The target is a transcriptional regulator from Alphaproteobacteria.

Target sequence: MTNNLDHIDRAILRCLQGDASLSQRELAEKVGLSQNACWRRLKALNENGVLQGATARIDRAKLGLDLVVFVMLRTRHHSADWLETFRRHVLTIPEVVDFHRIGGDYDYQLKVVTEDMTSYDKVYQRLIAGVELDSVTSYFAMEAIAEGRPLPL

Starting minibinder sequence: GREEAKAEAKRFAKRIGRYDPDHAEFFVKQFKKFVKRNKKDFDKKVERFMRHMADSFNRQGYDVSIQ

Predicted complex (target, then binder):
């Protein structure tokens, strides 16, 4: 269970959040463990699902993905079947990089990453296609001050 | 057309700028990219572009209705 993480486990996770390309040897040195002890802790973190693996960090601006839009949705229907279908639909849209159900005046928030408004309009049209939404409101990110910061450990 | 849309965009940016020059700069940047990219179906596409922008800014309290 995640409540059983100790200080050393947290140090491993902090290091990996900073640089997941560290070899097991490098990681062990950074946290003050033997390679075998580090390996056992990594294995346990992977097996219990705390550690989800590694991914590359990519500068979206260098790919021309310069427009971030936070889309606020209000759904008209609330049946379990409709909501399941809706959630599946949204997840077919690769430009949606975050998808949360929220409380308050809106039911969901999406983070959409695209090149520009032309690309965003295509995503918007796909989002509303075949689903009955009460409202869809776009909030354009004018500046990305911080994205994907490490989790607090 | 393009000239009418450009004139409307200039008026829209000026209205936004009264509230927040940074929002006006963002809008102008996005509009320039839009014009450069969109050669076909411009009138339909620009209408949706302006509607997206106006809806978003009006929700932030700017009085920037489009026609």
């Amino acid at each position: 269970m995640t409540n059983n993480l100790d200080h050393i486990d947290r140090a491993i996770l902090r290091c990996l959040q900073g640089d997941a390309s560290l070899s097991q040897r490098e990681l062990a040195e950074k946290v003050g463990l033997s390679q075998n002890a580090c390996w056992r802790r990594l294995k346990a973190l992977n097996e219990n699902g705390v550690l989800q693996g590694a991914t590359a960090r990519i500068d979206r601006a260098k790919l021309g993905l310069d427009l971030v839009v936070f889309v606020m949705l209000r759904t008209r229907h609330h049946s379990a079947d409709w909501l399941e279908t809706f959630r599946r639909h949204v997840l077919t849209i690769p430009e949606v990089v975050d998808f949360h159900r929220i409380g308050g005046d809106y039911d969901y928030q999406l983070k959409v990453v695209t090149e520009d408004m032309t690309s965003y309009d295509k995503v918007y049209q796909r989002l509303i296609a075949g689903v009955e939404l009460d409202s869809v409101t776009s909030y354009f990110a004018m500046e990305a001050i911080a994205e994907g910061r490490p989790l607090p450990l | 057309g393009r000239e009418e849309a450009k004139a409307e965009a200039k008026r829209f940016a000026k209205r936004i700028g009264r509230y927040d020059p940074d929002h006006a700069e963002f809008f102008v940047k996005q509009f320039k990219k839009f014009v450069k990219r969109n050669k076909k179906d411009f009138d339909k596409k620009v209408e949706r572009f302006m509607r997206h922008m106006a809806d978003s800014f009006n929700r932030q309290g700017y009085d920037v209705s489009i026609q």

All structures and binding outcomes here are computed predictions, and none has been tested by experiment.

## Mutant 1: K33Y/D55E/S56T/R59H

If K33Y/D55E/S56T/R59H is engineered into the starting binder, which is the first template, the target is predicted to find it a far looser partner. In the template, binder Lys33 forms a salt bridge with target Asp66, and binder Asp55 only grazes the surface. Binder Ser56 hydrogen-bonds to the backbone of target Ser138, and binder Arg59 to target Tyr106 and Thr137. The mutant cannot be placed reliably on the target. Disrupting these polar links is a plausible cause, but no single mutation can be blamed.

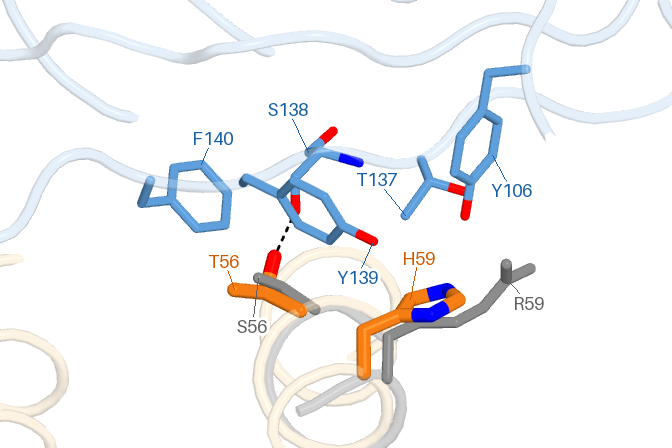
S56T and R59H near target Tyr106, Thr137, Ser138 and Phe140, with old side chains gray, new ones orange and target residues blue. Throughout, dashed lines are the polar contacts of just the one model drawn; the discussion ignores those that don't recur across predictions.

## Mutant 2: H23Q/K45L

With H23Q/K45L in place, the binder is predicted to outperform the template. Binder Gln23, in helix 2, rests against target Met142 as the histidine did, while position 45, in helix 3, has no lasting target contact as lysine or leucine. Elsewhere, binder Arg48 gains contact with target Gln125. The benefit may be indirect, and neither mutation can be credited alone. This mutant becomes the template.

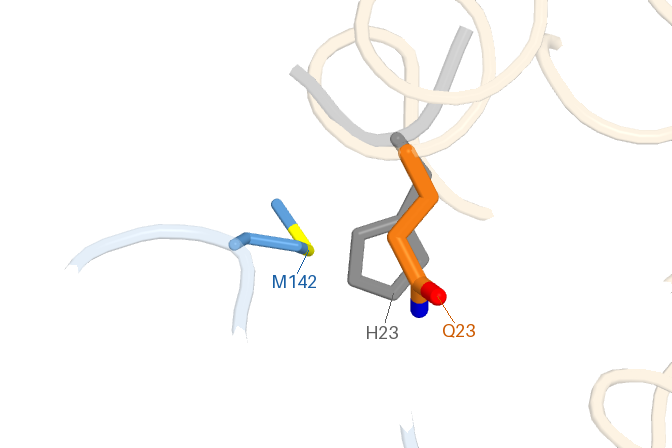
H23Q beside target Met142.

## Mutant 3: F26Y/R37G/S56L/R59Y

With the template as the baseline, F26Y/R37G/S56L/R59Y sharply lowers predicted affinity. Template Phe26 lies against target Leu67, Phe140 and Met142, and binder Arg37 forms salt bridges with target Glu115 and Asp116. No dependable complex emerges for the mutant. Glycine cannot keep those bridges, and leucine lacks the hydroxyl of binder Ser56. Either loss could matter, as could the new tyrosines.

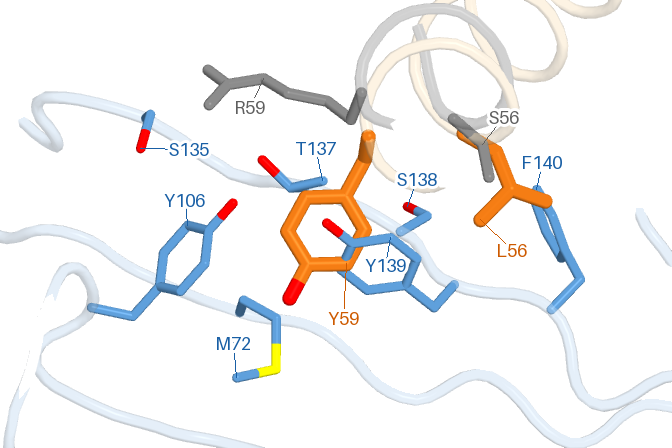
R59Y and S56L, overlaid on the template's pose, near target Tyr106, Thr137, Ser138, Tyr139 and Phe140.

## Mutant 4: R37H/N38Q/H52M/R59M

R37H/N38Q/H52M/R59M in the binder greatly weakens modelled binding. Besides replacing binder Arg37 and Arg59, it changes binder Asn38 and His52, which hydrogen-bond to target Thr118 and Asp121, respectively. The mutant's placement is too uncertain to reveal new contacts. Histidine, shorter than arginine and mostly neutral, is probably a poor partner for the acidic patch facing position 37, though its effect is not isolated.

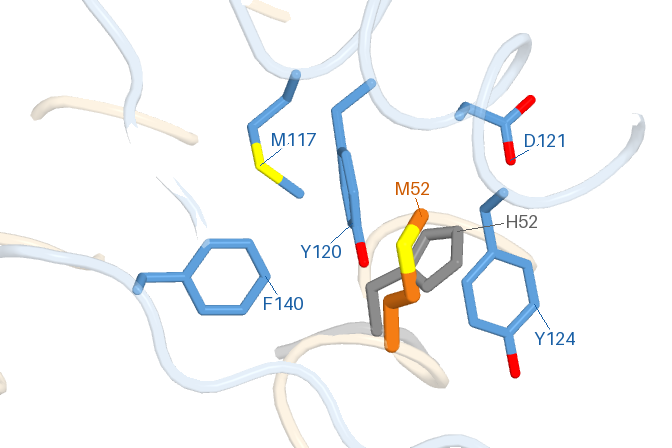
H52M among target Met117, Tyr120, Asp121 and Tyr124.

## Mutant 5: Q30R

The binder bearing Q30R is expected to stick to the target far worse than the template does. Binder Gln30 only brushes target Leu67 and Met117, yet this mutation alone leaves the model without a credible binding arrangement. A long, charged side chain is probably hard to accommodate beside these hydrophobic residues. Light contact does not mean that a position is free to vary.

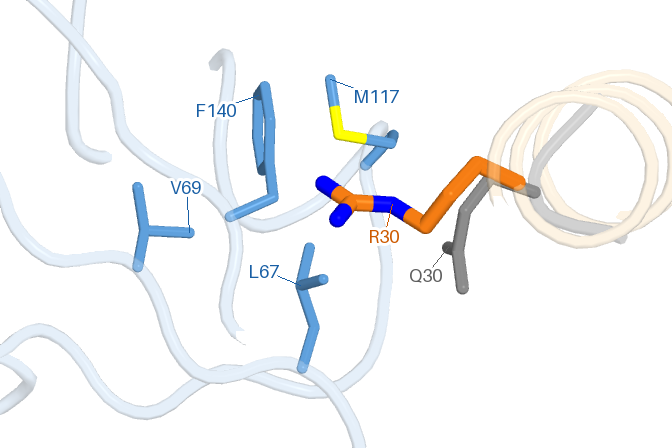
Q30R, overlaid on the template's pose, near target Leu67, Val69, Met117 and Phe140.

## Mutant 6: Q30L

Versus the template, the Q30L mutant is predicted to be the weaker binder. Leucine looks suited to target Leu67 and Met117, but touches them as lightly as glutamine did. Binder Phe26 gains contact with target Ala141, while binder Arg37 loses its packing against target Asp116 and Thr118 and its hydrogen bond to Ser119. The added hydrophobicity seems to buy little and may unsettle helix 2 farther along.

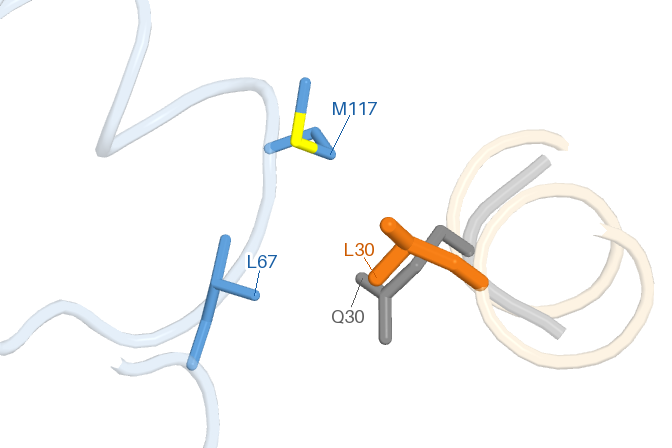
Q30L beside target Leu67 and Met117.

## Mutant 7: Q30R/K33R/F34L/R59E

Engineering in Q30R/K33R/F34L/R59E is predicted to give the target a much looser partner. Binder Arg30 hydrogen-bonds to the backbone of target Asp66, and binder Glu59 forms a salt bridge with target Arg74 and a hydrogen bond with Tyr106. Binder positions 33 and 34 stay in marginal contact. However, binder Arg37 loses its bridge to target Glu115 and its packing against Asp116 and Thr118. These losses may outweigh the new polar links, and Q30R is already damaging by itself.

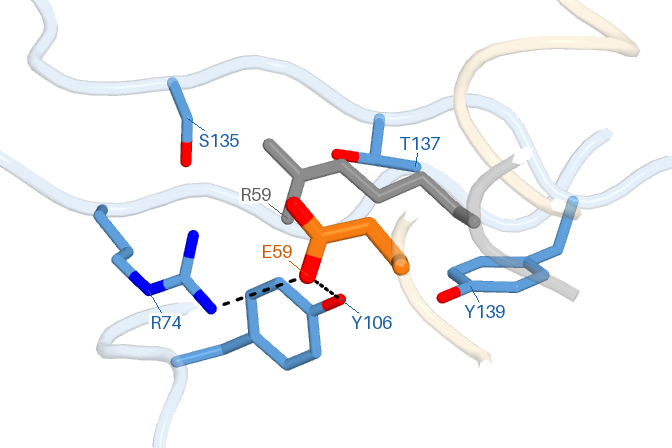
R59E near target Arg74, Tyr106, Thr137 and Tyr139.

## Mutant 8: F49Y/S56Y

With F49Y/S56Y in place, the binder falls far short of the template in the predictions. Template Phe49 sits against target Met117, while binder Ser56 bonds to the backbone of target Ser138 and touches Phe140. The mutant has no well-defined bound position. A hydroxyl at 49 may be costly in nonpolar surroundings, and a ring at 56 may crowd the target strand, but the two effects cannot be separated.

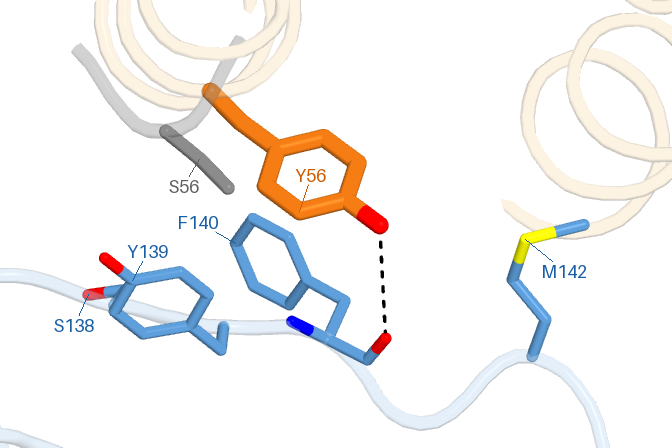
S56Y near target Ser138, Tyr139, Phe140 and Met142.

## Mutant 9: Q23L

Relative to the template, Q23L lowers computed affinity for the target. Binder Leu23 keeps the contact with target Met142, so the differences lie elsewhere. Binder Phe27 and Phe34 gain contact with target Met117, but binder His52 loses its contact with that residue and its hydrogen bond to target Asp121. Binder Arg48 also stops packing against Asp121. Helix 2 appears to gain at the expense of helix 3.

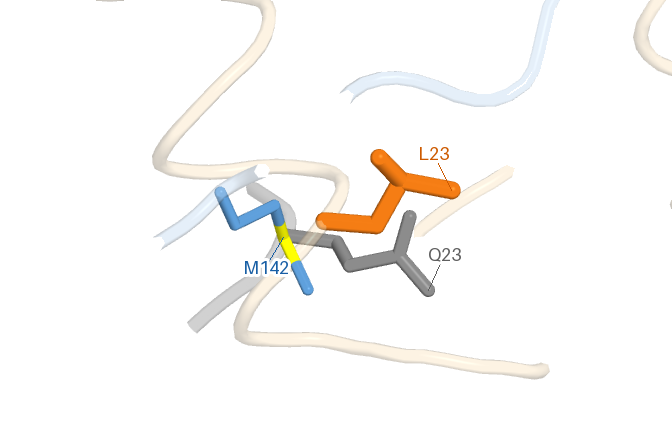
Q23L beside target Met142.

## Mutant 10: Q23H/F34V/N38E/R48N

Q23H/F34V/N38E/R48N severely weakens predicted binding. In the template, binder Arg48 forms a salt bridge with target Asp121 and lies against Gln125, while binder Asn38 hydrogen-bonds to target Thr118. The mutant yields no trustworthy complex. Removing a positive charge and adding a negative one near an acidic stretch of the target is plausibly harmful, although the mutations at 23 and 34 may contribute.

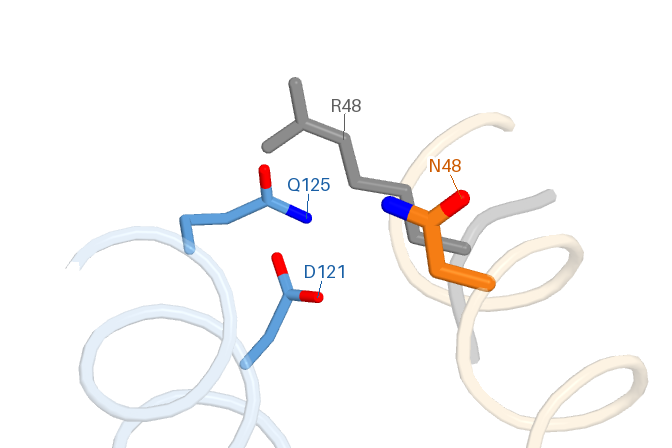
R48N beside target Asp121 and Gln125.

## Mutant 11: K33Y/F34Y/R37K/R48Q

The binder bearing K33Y/F34Y/R37K/R48Q is predicted to hold the target far less well than the template does. Its docking is too uncertain to interpret. Binder Lys33 and Phe34 make only glancing contacts in the template, whereas Arg37 and Arg48 form salt bridges. Lysine preserves the charge at 37, but glutamine at 48 cannot form a salt bridge with target Asp121. Lost positive charge is again a possible cause.

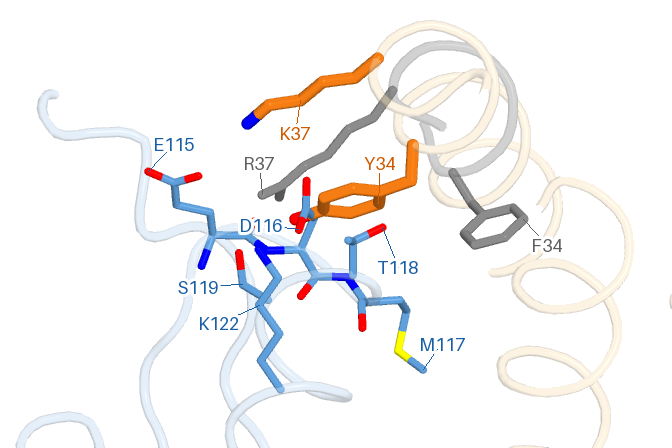
R37K and F34Y, overlaid on the template's pose, near target Glu115, Asp116, Met117 and Thr118.

## Mutant 12: M53F

Versus the template, the M53F mutant is predicted to be the stronger binder. Binder Phe53, in helix 3, meets the same target residues as the methionine did, Met117 and Phe140. The gain therefore probably comes from fit: a larger, more rigid aromatic side chain may fill this hydrophobic site better. M53F joins H23Q/K45L in the template.

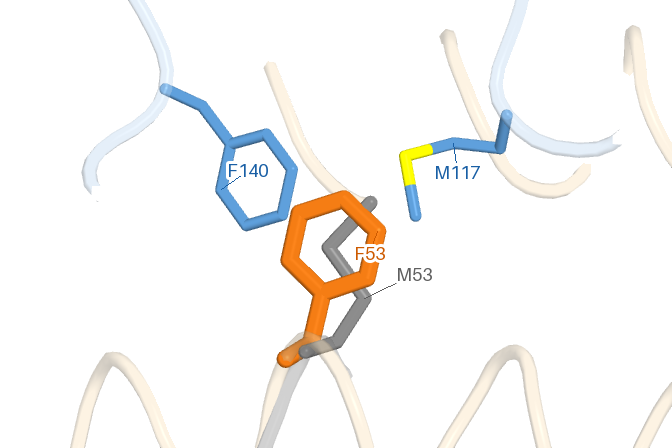
M53F beside target Met117 and Phe140.

## Mutant 13: K33Y

If K33Y is engineered into the new template, the target is expected to find it a looser partner. In this template, binder Lys33 forms a salt bridge with target Asp66, whereas tyrosine finds no stable contact. Binder Arg37 also loses its packing against target Asp116 and Thr118 and its hydrogen bond to Ser119. A new contact between binder His52 and target Tyr120 apparently fails to compensate.

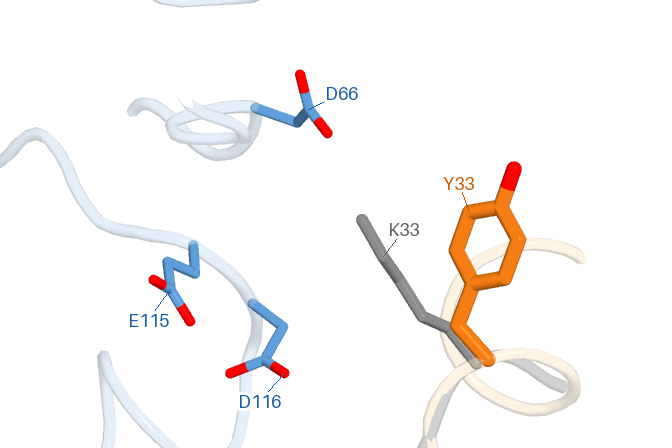
K33Y near target Asp66, Glu115 and Asp116.

## Mutant 14: K33F

With K33F in place, the binder is predicted to underperform the template. Phenylalanine likewise gives up the bridge to target Asp66 without replacing it, and binder Arg37 loses contact with target Thr118 and Ser119. Binder His52 reaches target Tyr120, and binder Arg59 gains a hydrogen bond to target Thr137. Since both aromatics do worse, the likely problem is the missing lysine rather than tyrosine's hydroxyl.

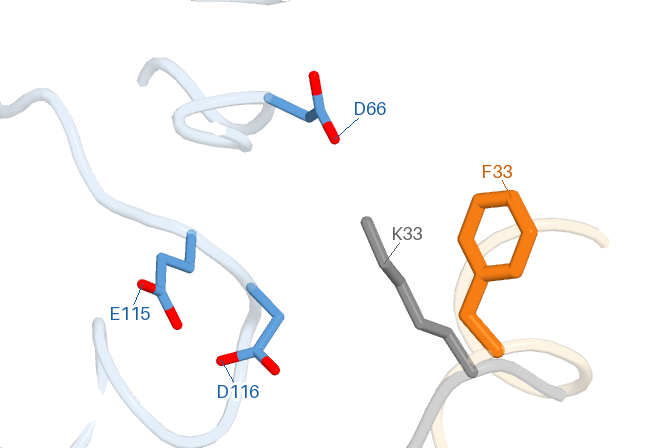
K33F near target Asp66, Glu115 and Asp116.

## Mutant 15: Q23Y

With the template as the baseline, Q23Y lowers predicted affinity. Binder Tyr23 keeps target Met142 and also reaches Phe140, and binder His52 gains target Tyr120 and Phe140. However, binder Ser56 trades target Phe140 for Tyr139 and loses its hydrogen bond to the Ser138 backbone, while binder Gln60 loses target Tyr139. The extra bulk may disturb how helix 3 sits along the target strand.

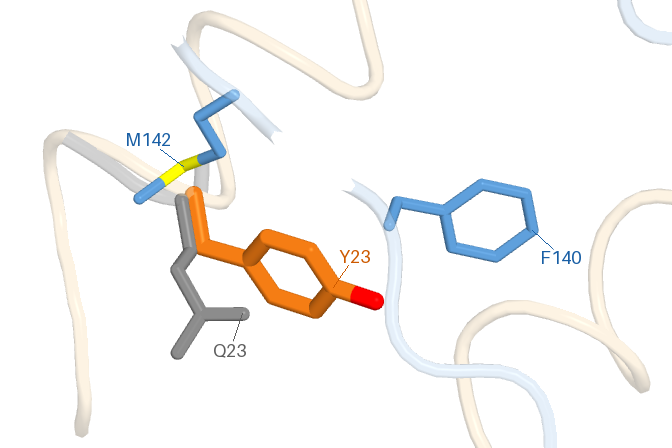
Q23Y beside target Phe140 and Met142.

## Mutant 16: R37K/H52I/N58Q/R59A

R37K/H52I/N58Q/R59A in the binder strengthens modelled binding. Binder Lys37 keeps the salt bridges to target Glu115 and Asp116, and although it loses the hydrogen bond to Ser119, it avoids arginine's close approach to target Lys122. Binder Ile52 gives up the hydrogen bond to target Asp121 but adds Tyr120 to its contacts with Met117 and Tyr124.

Binder Ala59 sacrifices most contact with target Tyr106 and Thr137 while removing a positive charge near target Arg74. Binder position 58 stays off the interface, and binder Ser56 no longer leans on target Phe140. Better hydrophobic fit and less charge repulsion could both help, but the credit belongs to the set. All four mutations enter the template.

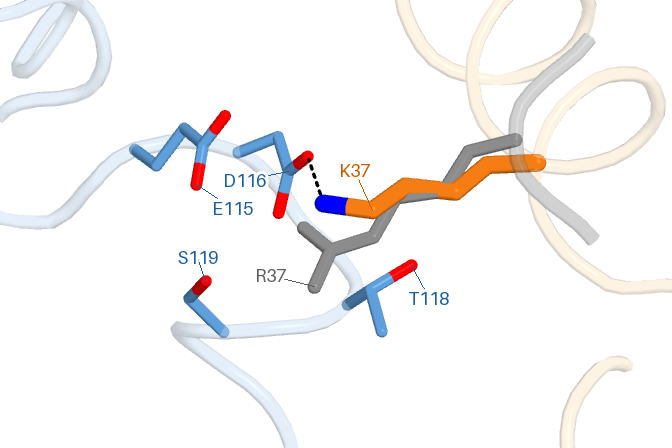
R37K near target Glu115, Asp116, Thr118 and Ser119.

## Mutant 17: Q23E/F26M/Q30L/S56F

The binder bearing Q23E/F26M/Q30L/S56F is expected to stick much less well than the template. Binder Glu23 and Met26 retain their predecessors' partners, and binder Leu30 touches target Leu67 as well as Met117. Binder Phe56 lies against target Tyr139 and Phe140 but cannot keep the hydrogen bond to Ser138. The binder shifts on the target, and its Gln60 loses target Tyr139. Bulk at 56 is a reasonable suspect, though Q30L was also unfavorable alone.

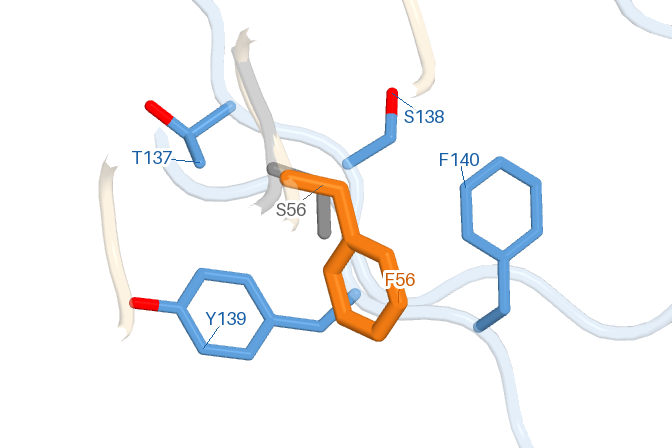
S56F near target Thr137, Ser138, Tyr139 and Phe140.

## Mutant 18: E47K/I66A

Versus the template, the E47K/I66A mutant is predicted to be about as good a binder. Neither binder position 47, in helix 3, nor 66, in a loop, has a persistent target contact before or after, which probably explains why even a charge reversal makes little difference. The template stays as it is.

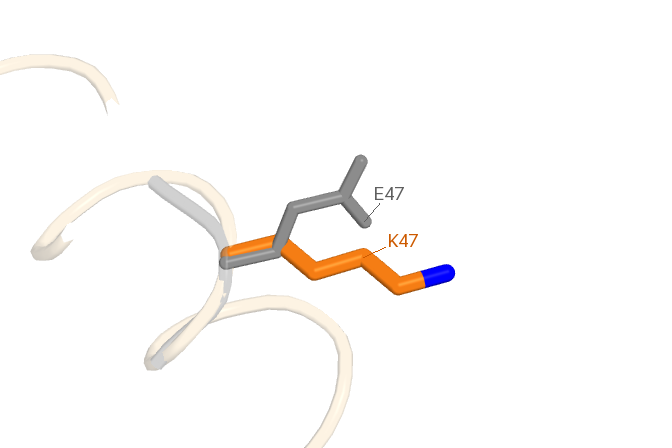
E47K, with no target residue close enough to be drawn.

## What the target wants

The best design is mutant 16, which carries H23Q/R37K/K45L/H52I/M53F/N58Q/R59A and is predicted to bind far better than the starting binder, with a confidently modelled interface.

Final sequence: GREEAKAEAKRFAKRIGRYDPDQAEFFVKQFKKFVKKNKKDFDKLVERFMRIFADSFQAQGYDVSIQ

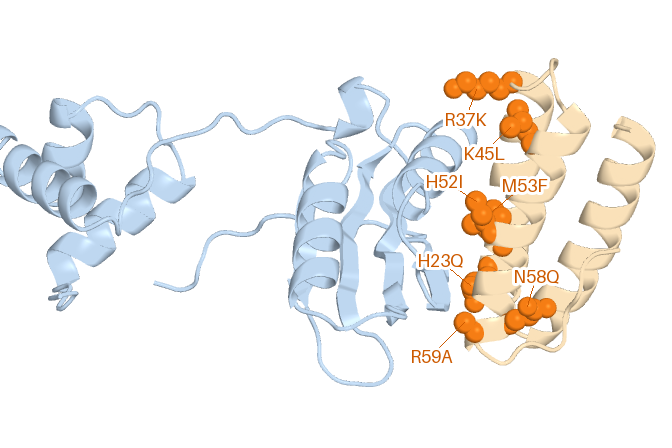
The final complex, with the target pale blue, the binder pale orange and side chains that differ from the start as orange spheres.

The predictions favor a hydrophobic center built around target Met117 and Phe140. Binder Phe34, Phe49 and Phe53 cover Met117, with Phe53 also reaching Phe140, and binder Phe26 spans target Phe140 and Met142. Binder Ile52 extends this surface to target Tyr120 and Tyr124. Phenylalanine at 53 is the only improvement traced to a single mutation.

Around that center, they favor positive side chains facing target acids: binder Lys37 at Glu115 and Asp116, and binder Arg48 at Asp121. Lysine also beats aromatics at binder position 33, although its bridge to target Asp66 comes and goes. Binder position 59, near target Arg74, can do without a positive charge. The best design keeps binder Asn38 bonded to target Thr118, binder Gln60 against target Tyr139, and the small binder Ser56 bonded to the backbone of target Ser138. Every mutant replacing Asn38, Arg48 or Ser56 fares far worse, though always with other mutations present.

Glutamine is favored at binder positions 23 and 30, despite their hydrophobic neighbors. The predictions argue against leucine or tyrosine at 23, against leucine and especially arginine at 30, and probably against bulk at 56. Added hydrophobic contact tends to pay only when the surrounding salt bridges and the hydrogen bond to the target strand survive.